# Reviewing an antibody Fv against DNA polymerase III subunit beta

An arginine on a loop of the target, DNA polymerase III subunit beta from Azospirillaceae, lay where the two antibody chains met, held between tyrosines and a glutamate. Every structure and every shift in binding described here came from computation, not experiment.

Target sequence: MNPEQAVSKLRAHEAELHRAGVAHLFLVGDSVPAERGGGVELFLDTHDPRFSLIELADIQDRVRAILGRQSDVVTRDSLHPRLRNRIEAEALCVF

Starting design: VH: QVQLQQWGAGLLKPSETLSLTCGVYGEIYKYDLWSWVRQPPGKRLEWIGEIDYEGSPYYHPSLKSRVTISLDMSKNQFSLNLTSVTAADTAVYFCARLEFSASPGLGPWGQGTLVTVSS VL: DIQMTQSPSFVSASVGDRVTITCRASQGILDNLAWYQQKPGKAPKLVIYAANRLESGVPSRFSGSGSGTEFTLTISSLQPEDFATYYCQHTLGYYSFGQGTKLEIK

Computed backbone of the complex, before any changes:
Amino acid sequence: MNPEQAVSKLRAHEAELHRAGVAHLFLVGDSVPAERGGGVELFLDTHDPRFSLIELADIQDRVRAILGRQSDVVTRDSLHPRLRNRIEAEALCVF
Amino acid sequence: QVQLQQWGAGLLKPSETLSLTCGVYGEIYKYDLWSWVRQPPGKRLEWIGEIDYEGSPYYHPSLKSRVTISLDMSKNQFSLNLTSVTAADTAVYFCARLEFSASPGLGPWGQGTLVTVSS
Amino acid sequence: DIQMTQSPSFVSASVGDRVTITCRASQGILDNLAWYQQKPGKAPKLVIYAANRLESGVPSRFSGSGSGTEFTLTISSLQPEDFATYYCQHTLGYYSFGQGTKLEIK
């Protein structure tokens, strides 16, 4: 699976992910494992003030099911502060 | 896989400059960060700083005035210089990679170099 | 700066025991926490990242939990190779390590 295929699969489920609490979804650049070990990495924005780790875990399970592989999902606020600018600059916007 | 190997002088006199080099071997991802960490004998690990592939360093404020981390892309090496050493700088020094990730940890690490500053 | 406090400082345990180590941050760090294993004379090895995610190649008997300010590392059935010192580390700001927990064979 390449980054374009991952984005395409996730976009097909955009309405489901919005209902789960995702406002914006991003693929961390070069995280799709053809060139690196580990799973796919994503970060999200939410507009729901009640958004919690429960919702995040649910979204991560949904992303893993959609992509059929190991995937990690975090919030934008959880991004490593010294990597944040680079992660955001290299990210692929899913929706 | 990435492997790190480090070298440099391990015995210094007070006021000298500590200088260590870390070589990076294997498949290198350009957005990884390259870090130095030290461990004084019997004490906790202390992060010193890191450098990105553009050569932009980031230092712990307690050491910022004495530390320089540098990158040599042509050799896949990064280095640590710590000026004006005292006995308090005696430690095992490690280089390590911070993998480019949304929630990264440090690894792999170099083998460690004991640096002793004579009293 | 964010201080990390580990407890206990020492654990004496037997092979097969369940061991839990706690790490507390002085302020909230979300899930920005890693756990490292260090054996004498060796560099640390990453065990857990993002508070509860197992590093590749690490046995499934290791698990992490917690968020915010309080975190735990659990080894469900202690093996001989698990005797080491364990450090937590936050990855927010200027990385801080806990003081360590030495796990010794009884």

Heavy- and light-chain residues carry the prefixes H: and L:, and target residues have none. Numbering is sequential along each chain.

That arginine, R82, met H:E50, H:Y58 and L:Y95. Elsewhere, R36 formed salt bridges with H:D32 and H:E99, CDR-H3 hydrogen-bonded to E41, and L:R53 paired with D72.

## Round 1: H:L33→F, H:L98→N and L:G93→Y

These mutations together came out far behind the start in the prediction. H:L33 had rested against L83, H:L98 against H80, and the L:G93 backbone had hydrogen-bonded to R82. The variant could not be placed reliably, and no single mutation could be blamed.

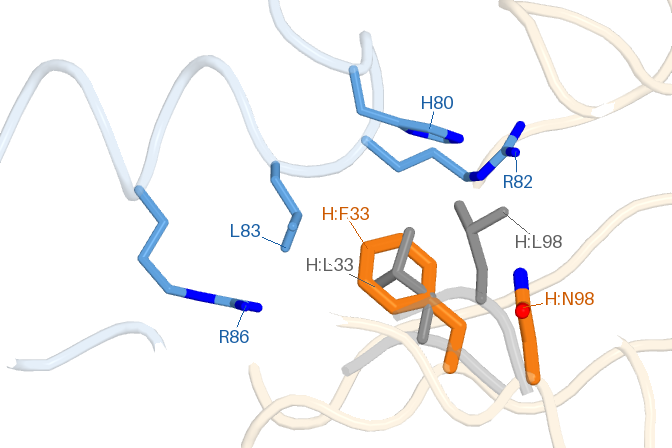
H:L33→F and H:L98→N near H80, R82 and L83, with old side chains gray, new ones orange and target residues blue. The close-ups each come from a single predicted structure, whose polar contacts are dashed; a bond that most other predictions lack is treated as absent in the text.

## Round 2: H:A102→Y, H:S103→H and L:R53→N

Computed binding fell sharply with this set. The H:A102 backbone had bonded to E41, H:S103 had grazed E41 and V74, and L:R53 had engaged Q60 and D72. No dependable structure emerged, so crowding in CDR-H3 and loss of the D72 salt bridge remained only possible causes.

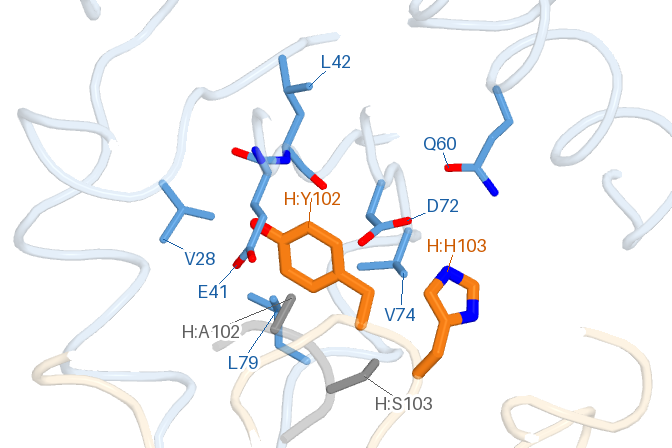
H:A102→Y and H:S103→H near E41, D72 and V74.

## Round 3: H:Y31→D, H:Y58→V and H:F100→Y

Replacing these aromatics greatly reduced predicted binding. Originally H:Y31 lay against R86 and E90, H:Y58 against R82, and H:F100 against R86 and I87. The new complex was too uncertain to show which change mattered.

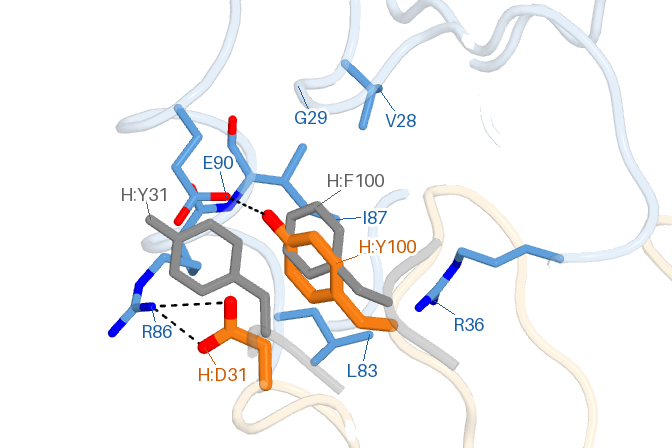
H:F100→Y and H:Y31→D near R36, R86, I87 and E90.

## Round 4: H:S103→V

H:S103→V improved predicted binding and replaced the start as the running best. In CDR-H3, serine had only brushed E41 and V74, whereas valine sat against D72, suggesting that its branched side chain filled the space better. H:F100 also gained contact with V32, and H:Y29 moved from D30 and R36 to S31.

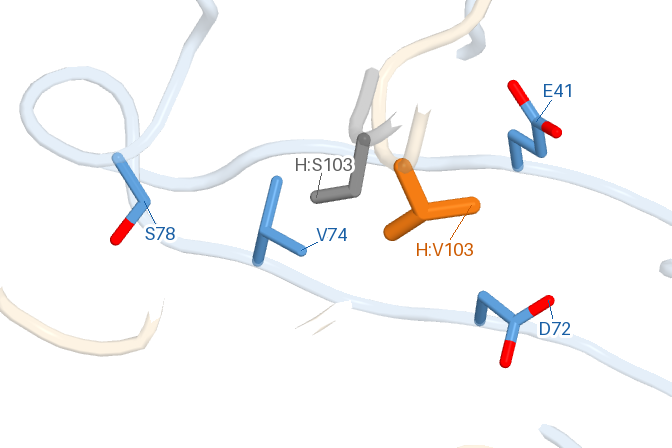
H:S103→V beside E41, D72, V74 and S78.

## Round 5: H:A102→D

With H:A102→D, computed binding went down steeply. Alanine had hydrogen-bonded to E41 through its backbone, and the variant gave no trustworthy arrangement. Repulsion between the new carboxylate and E41 was a plausible cause.

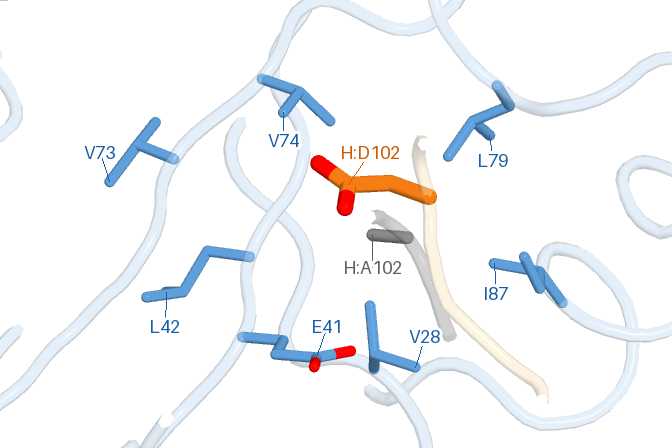
H:A102→D laid onto the earlier design's pose, near E41, V74 and L79.

## Round 6: H:Y29→W

The prediction put H:Y29→W behind the running best. This CDR-H1 tyrosine had hydrogen-bonded to S31. Tryptophan touched V28, S31 and R36 but lacked that bond, and the broader contact apparently did not compensate.

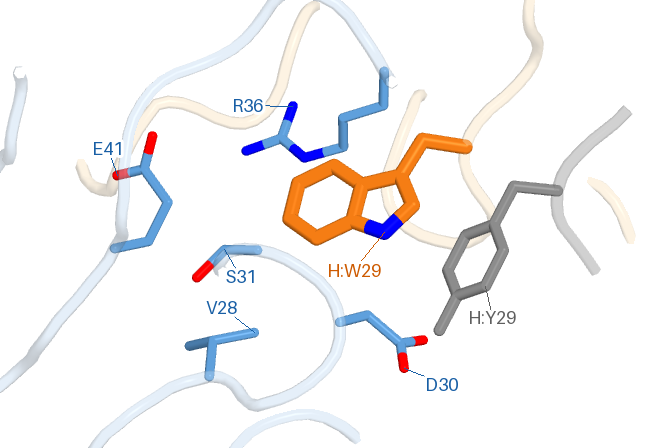
H:Y29→W among V28, S31 and R36.

## Round 7: H:Y31→D

On its own, H:Y31→D reduced predicted binding. The CDR-H1 ring had lain against R86 and E90. Aspartate made a salt bridge to R86 but brought negative charge close to E90, while H:Y29 lost hold of S31. The new ion pair probably did not repay the repulsion and the missing ring.

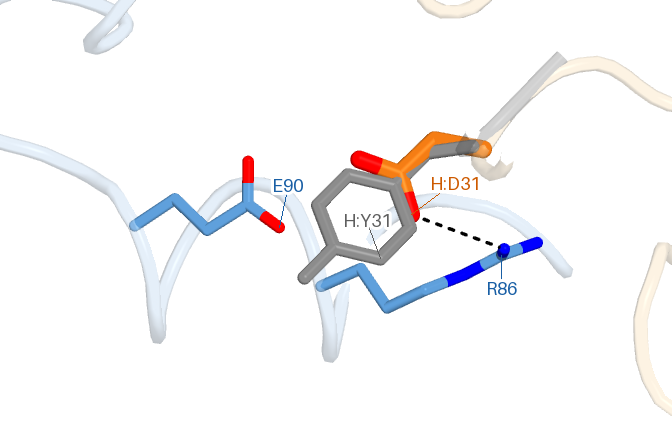
H:Y31→D beside R86 and E90.

## Round 8: H:F100→Q

H:F100→Q came out far behind in the prediction. The CDR-H3 phenylalanine had nestled against V32, R86 and I87, but glutamine merely skimmed R36 and E41, and the antibody shifted on the target. A long polar side chain may have been a poor match for this partly greasy patch.

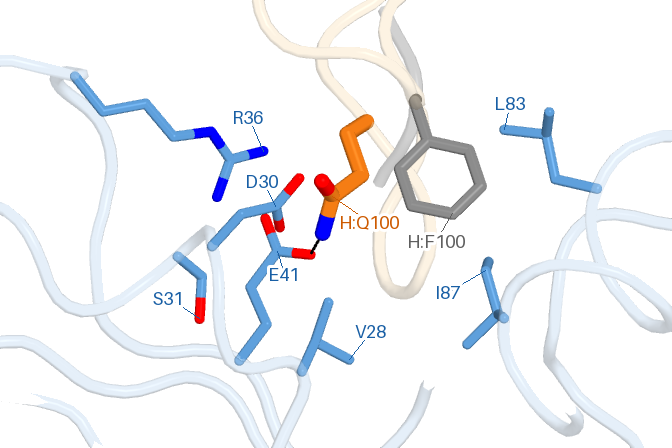
H:F100→Q near R36, E41, L83 and I87.

## Round 9: H:Y53→F and L:Y95→F

Removing these hydroxyls lowered computed binding. H:Y53, in CDR-H2, scarcely reached R86, and neither did its replacement. In CDR-L3, L:F95 stayed against H80 but lost the tyrosine's hydrogen bonds to H80 and R82, along with its packing against R82. That made the light-chain mutation the likelier cause, though it was not isolated.

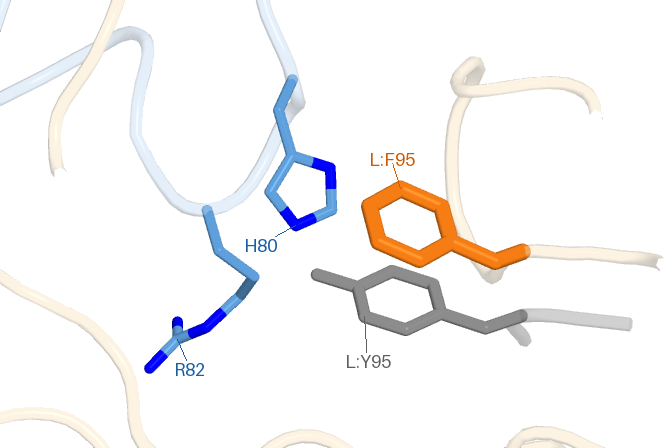
L:Y95→F beside H80 and R82.

## Round 10: L:N32→F

Predicted binding was reduced by L:N32→F. The CDR-L1 asparagine had lightly touched S78, and phenylalanine made fuller contact there. The contacts did not explain the loss, although a nonpolar ring may have suited this polar spot poorly.

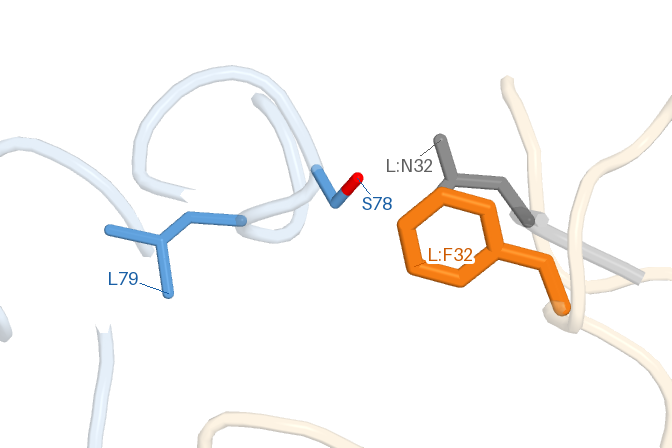
L:N32→F beside S78 and L79.

## Round 11: H:F100→G and L:D31→I

This pair came out ahead in the prediction and became the running best. Glycine gave up the ring's contacts with V32, R86 and I87. In CDR-L1, isoleucine settled against L53, a hydrophobic helix residue that aspartate had hardly reached. Among other changes, H:K30 gained a salt bridge to E90 and H:Y31 reached V28, while H:A102 lost its backbone bond to E41.

Glycine may have let the loop adjust as glutamine could not, or isoleucine may have outweighed a cost of losing the ring. Neither was tried alone.

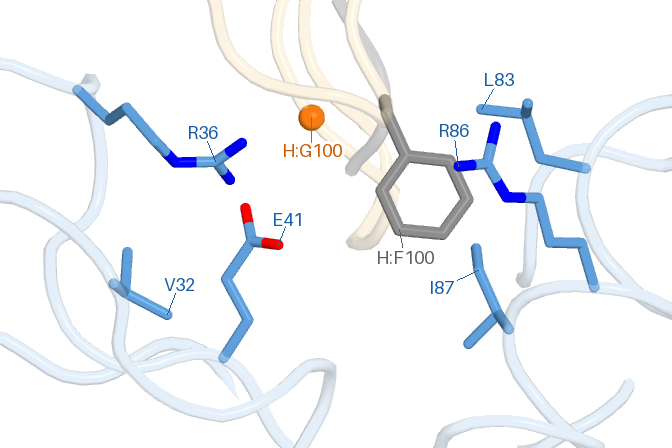
H:F100→G near V32, R86 and I87.

## Round 12: H:Y29→F and L:N32→R

Together these mutations sent computed binding far down. H:Y29 had leaned on R36, but phenylalanine only grazed E41. L:N32 by now hydrogen-bonded to the side chain and backbone of S78; arginine bonded instead to the backbones of D77 and L79 and touched S78 and P81. Either mutation could have caused the drop.

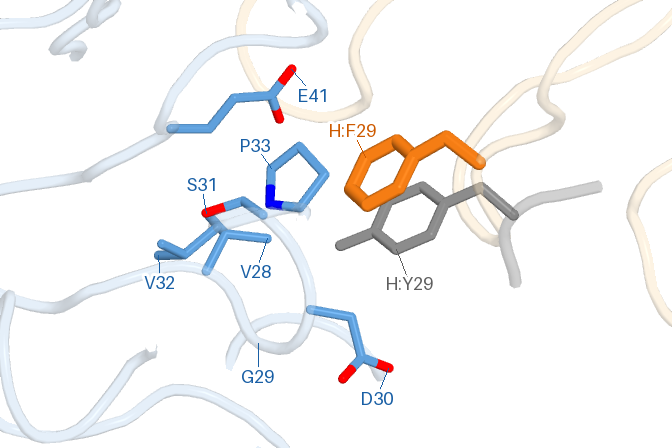
H:Y29→F near D30, S31, P33 and E41.

## Round 13: H:I28→F and H:A102→V

Predicted binding was essentially unchanged by this pair, which was not carried forward. Neither H:I28 nor its replacement in CDR-H1 made lasting target contact. Valine kept alanine's contacts with E41 and V74 and added D72 and L79, so a small nonpolar substitute seemed tolerated without clear benefit.

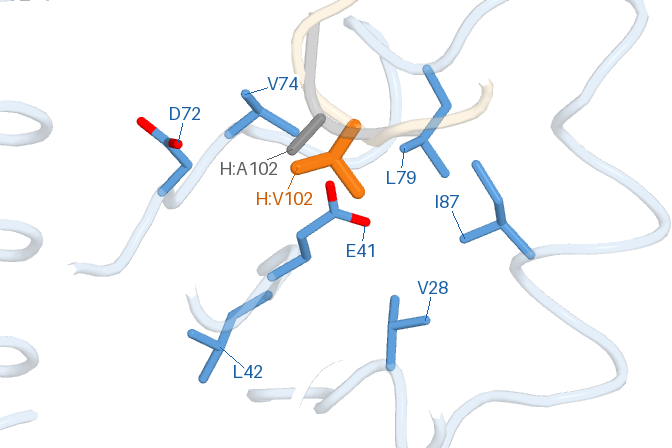
H:A102→V among E41, D72, V74 and L79.

## Round 14: L:L30→N

L:L30→N fell behind the running best in the prediction. The CDR-L1 leucine had rested on D77, while asparagine made only glancing contact with T75 and S78. L:N32 also lost its bond to the S78 backbone, suggesting that leucine helped position the loop.

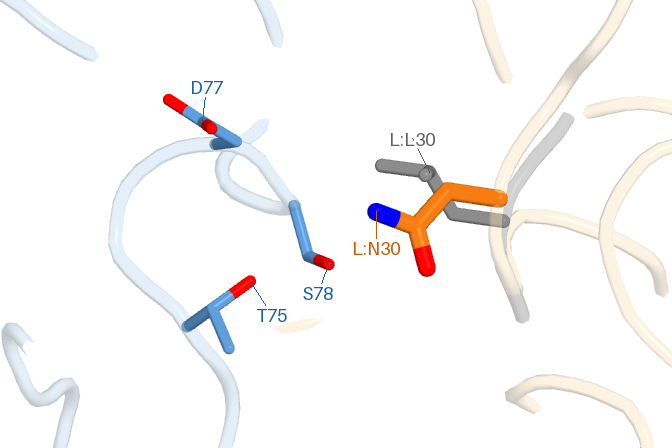
L:L30→N beside T75, D77 and S78.

## Round 15: H:L98→F, H:E99→N and H:P104→S

Computed binding went up with these CDR-H3 mutations, and all joined the running best. Phenylalanine lay against H80, which leucine by then hardly touched. Asparagine gave up the H:E99 salt bridge to R36, and neither proline nor serine held a steady contact. Aromatic packing against the histidine was a plausible source of the gain, but the credit belonged to the set.

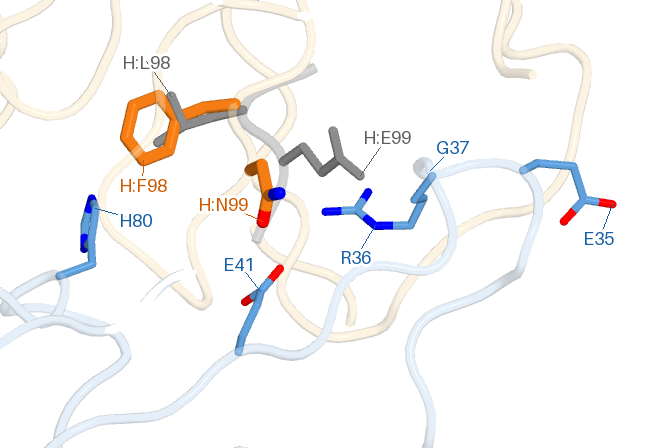
H:E99→N and H:L98→F near R36, E41 and H80.

## Round 16: H:S101→G and L:L30→N

This combination reduced predicted binding. Glycine removed the CDR-H3 serine's hydrogen bond to E41. Asparagine again lost D77, and L:N32 loosened its hold on S78. Because L:L30→N had already fallen behind alone, glycine's share remained unclear.

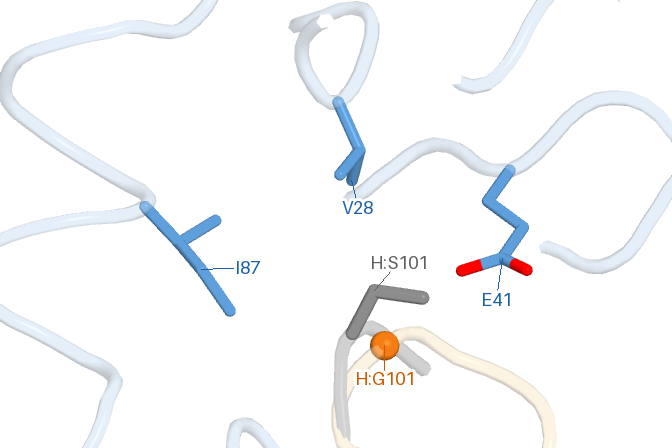
H:S101→G near V28, E41 and I87.

## The resulting design

The overall best came from round 15 and finished far ahead of the start in the prediction, with a confidently modelled interface. It carried H:L98→F, H:E99→N, H:F100→G, H:S103→V, H:P104→S and L:D31→I.

Final sequence: VH: QVQLQQWGAGLLKPSETLSLTCGVYGEIYKYDLWSWVRQPPGKRLEWIGEIDYEGSPYYHPSLKSRVTISLDMSKNQFSLNLTSVTAADTAVYFCARFNGSAVSGLGPWGQGTLVTVSS VL: DIQMTQSPSFVSASVGDRVTITCRASQGILINLAWYQQKPGKAPKLVIYAANRLESGVPSRFSGSGSGTEFTLTISSLQPEDFATYYCQHTLGYYSFGQGTKLEIK

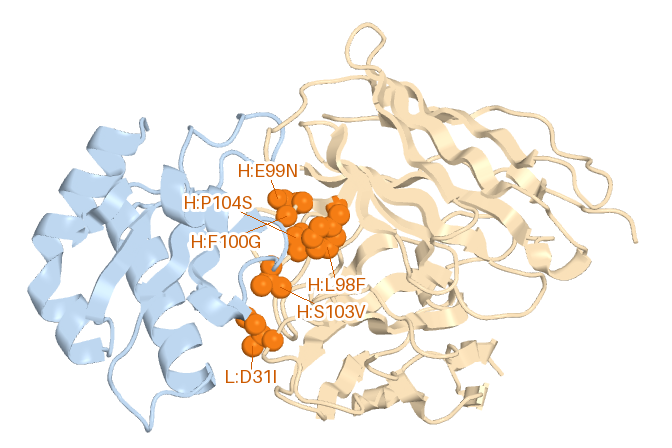
The whole final complex, with the target pale blue, the binder pale orange and side chains that differ from the start as orange spheres.

## What this target wanted from a binder

Around H80 and R82, the predictions favored aromatics with polar support: H:F98 and a hydroxyl-bearing L:Y95 at the histidine, and H:Y58 and acidic H:E50 at the arginine. Tyrosine was also preferred at H:Y29, beside P33 and R36, and at H:Y31, beside R86 and E90. Complementary charges completed the modelled interface, though none was tested alone: H:D32 with R36, H:K30 with D30 and E90, H:E54 with R86, and L:R53 with D72.

Near E41 and V74, the favored designs used compact side chains: hydrogen-bonding H:S101, small nonpolar H:A102, and H:V103, the only gain traced to a single mutation. In CDR-L1 they set aliphatic L:L30 and L:I31 against D77 and L53 respectively, with the small amide of L:N32 at S78.

The predictions argued against an acid at H:A102 or H:Y31, where target glutamates lay close, and against glutamine in place of H:F100 or asparagine at L:L30. They also disfavored tryptophan at H:Y29 and phenylalanine at L:N32, where more contact came with lower computed binding.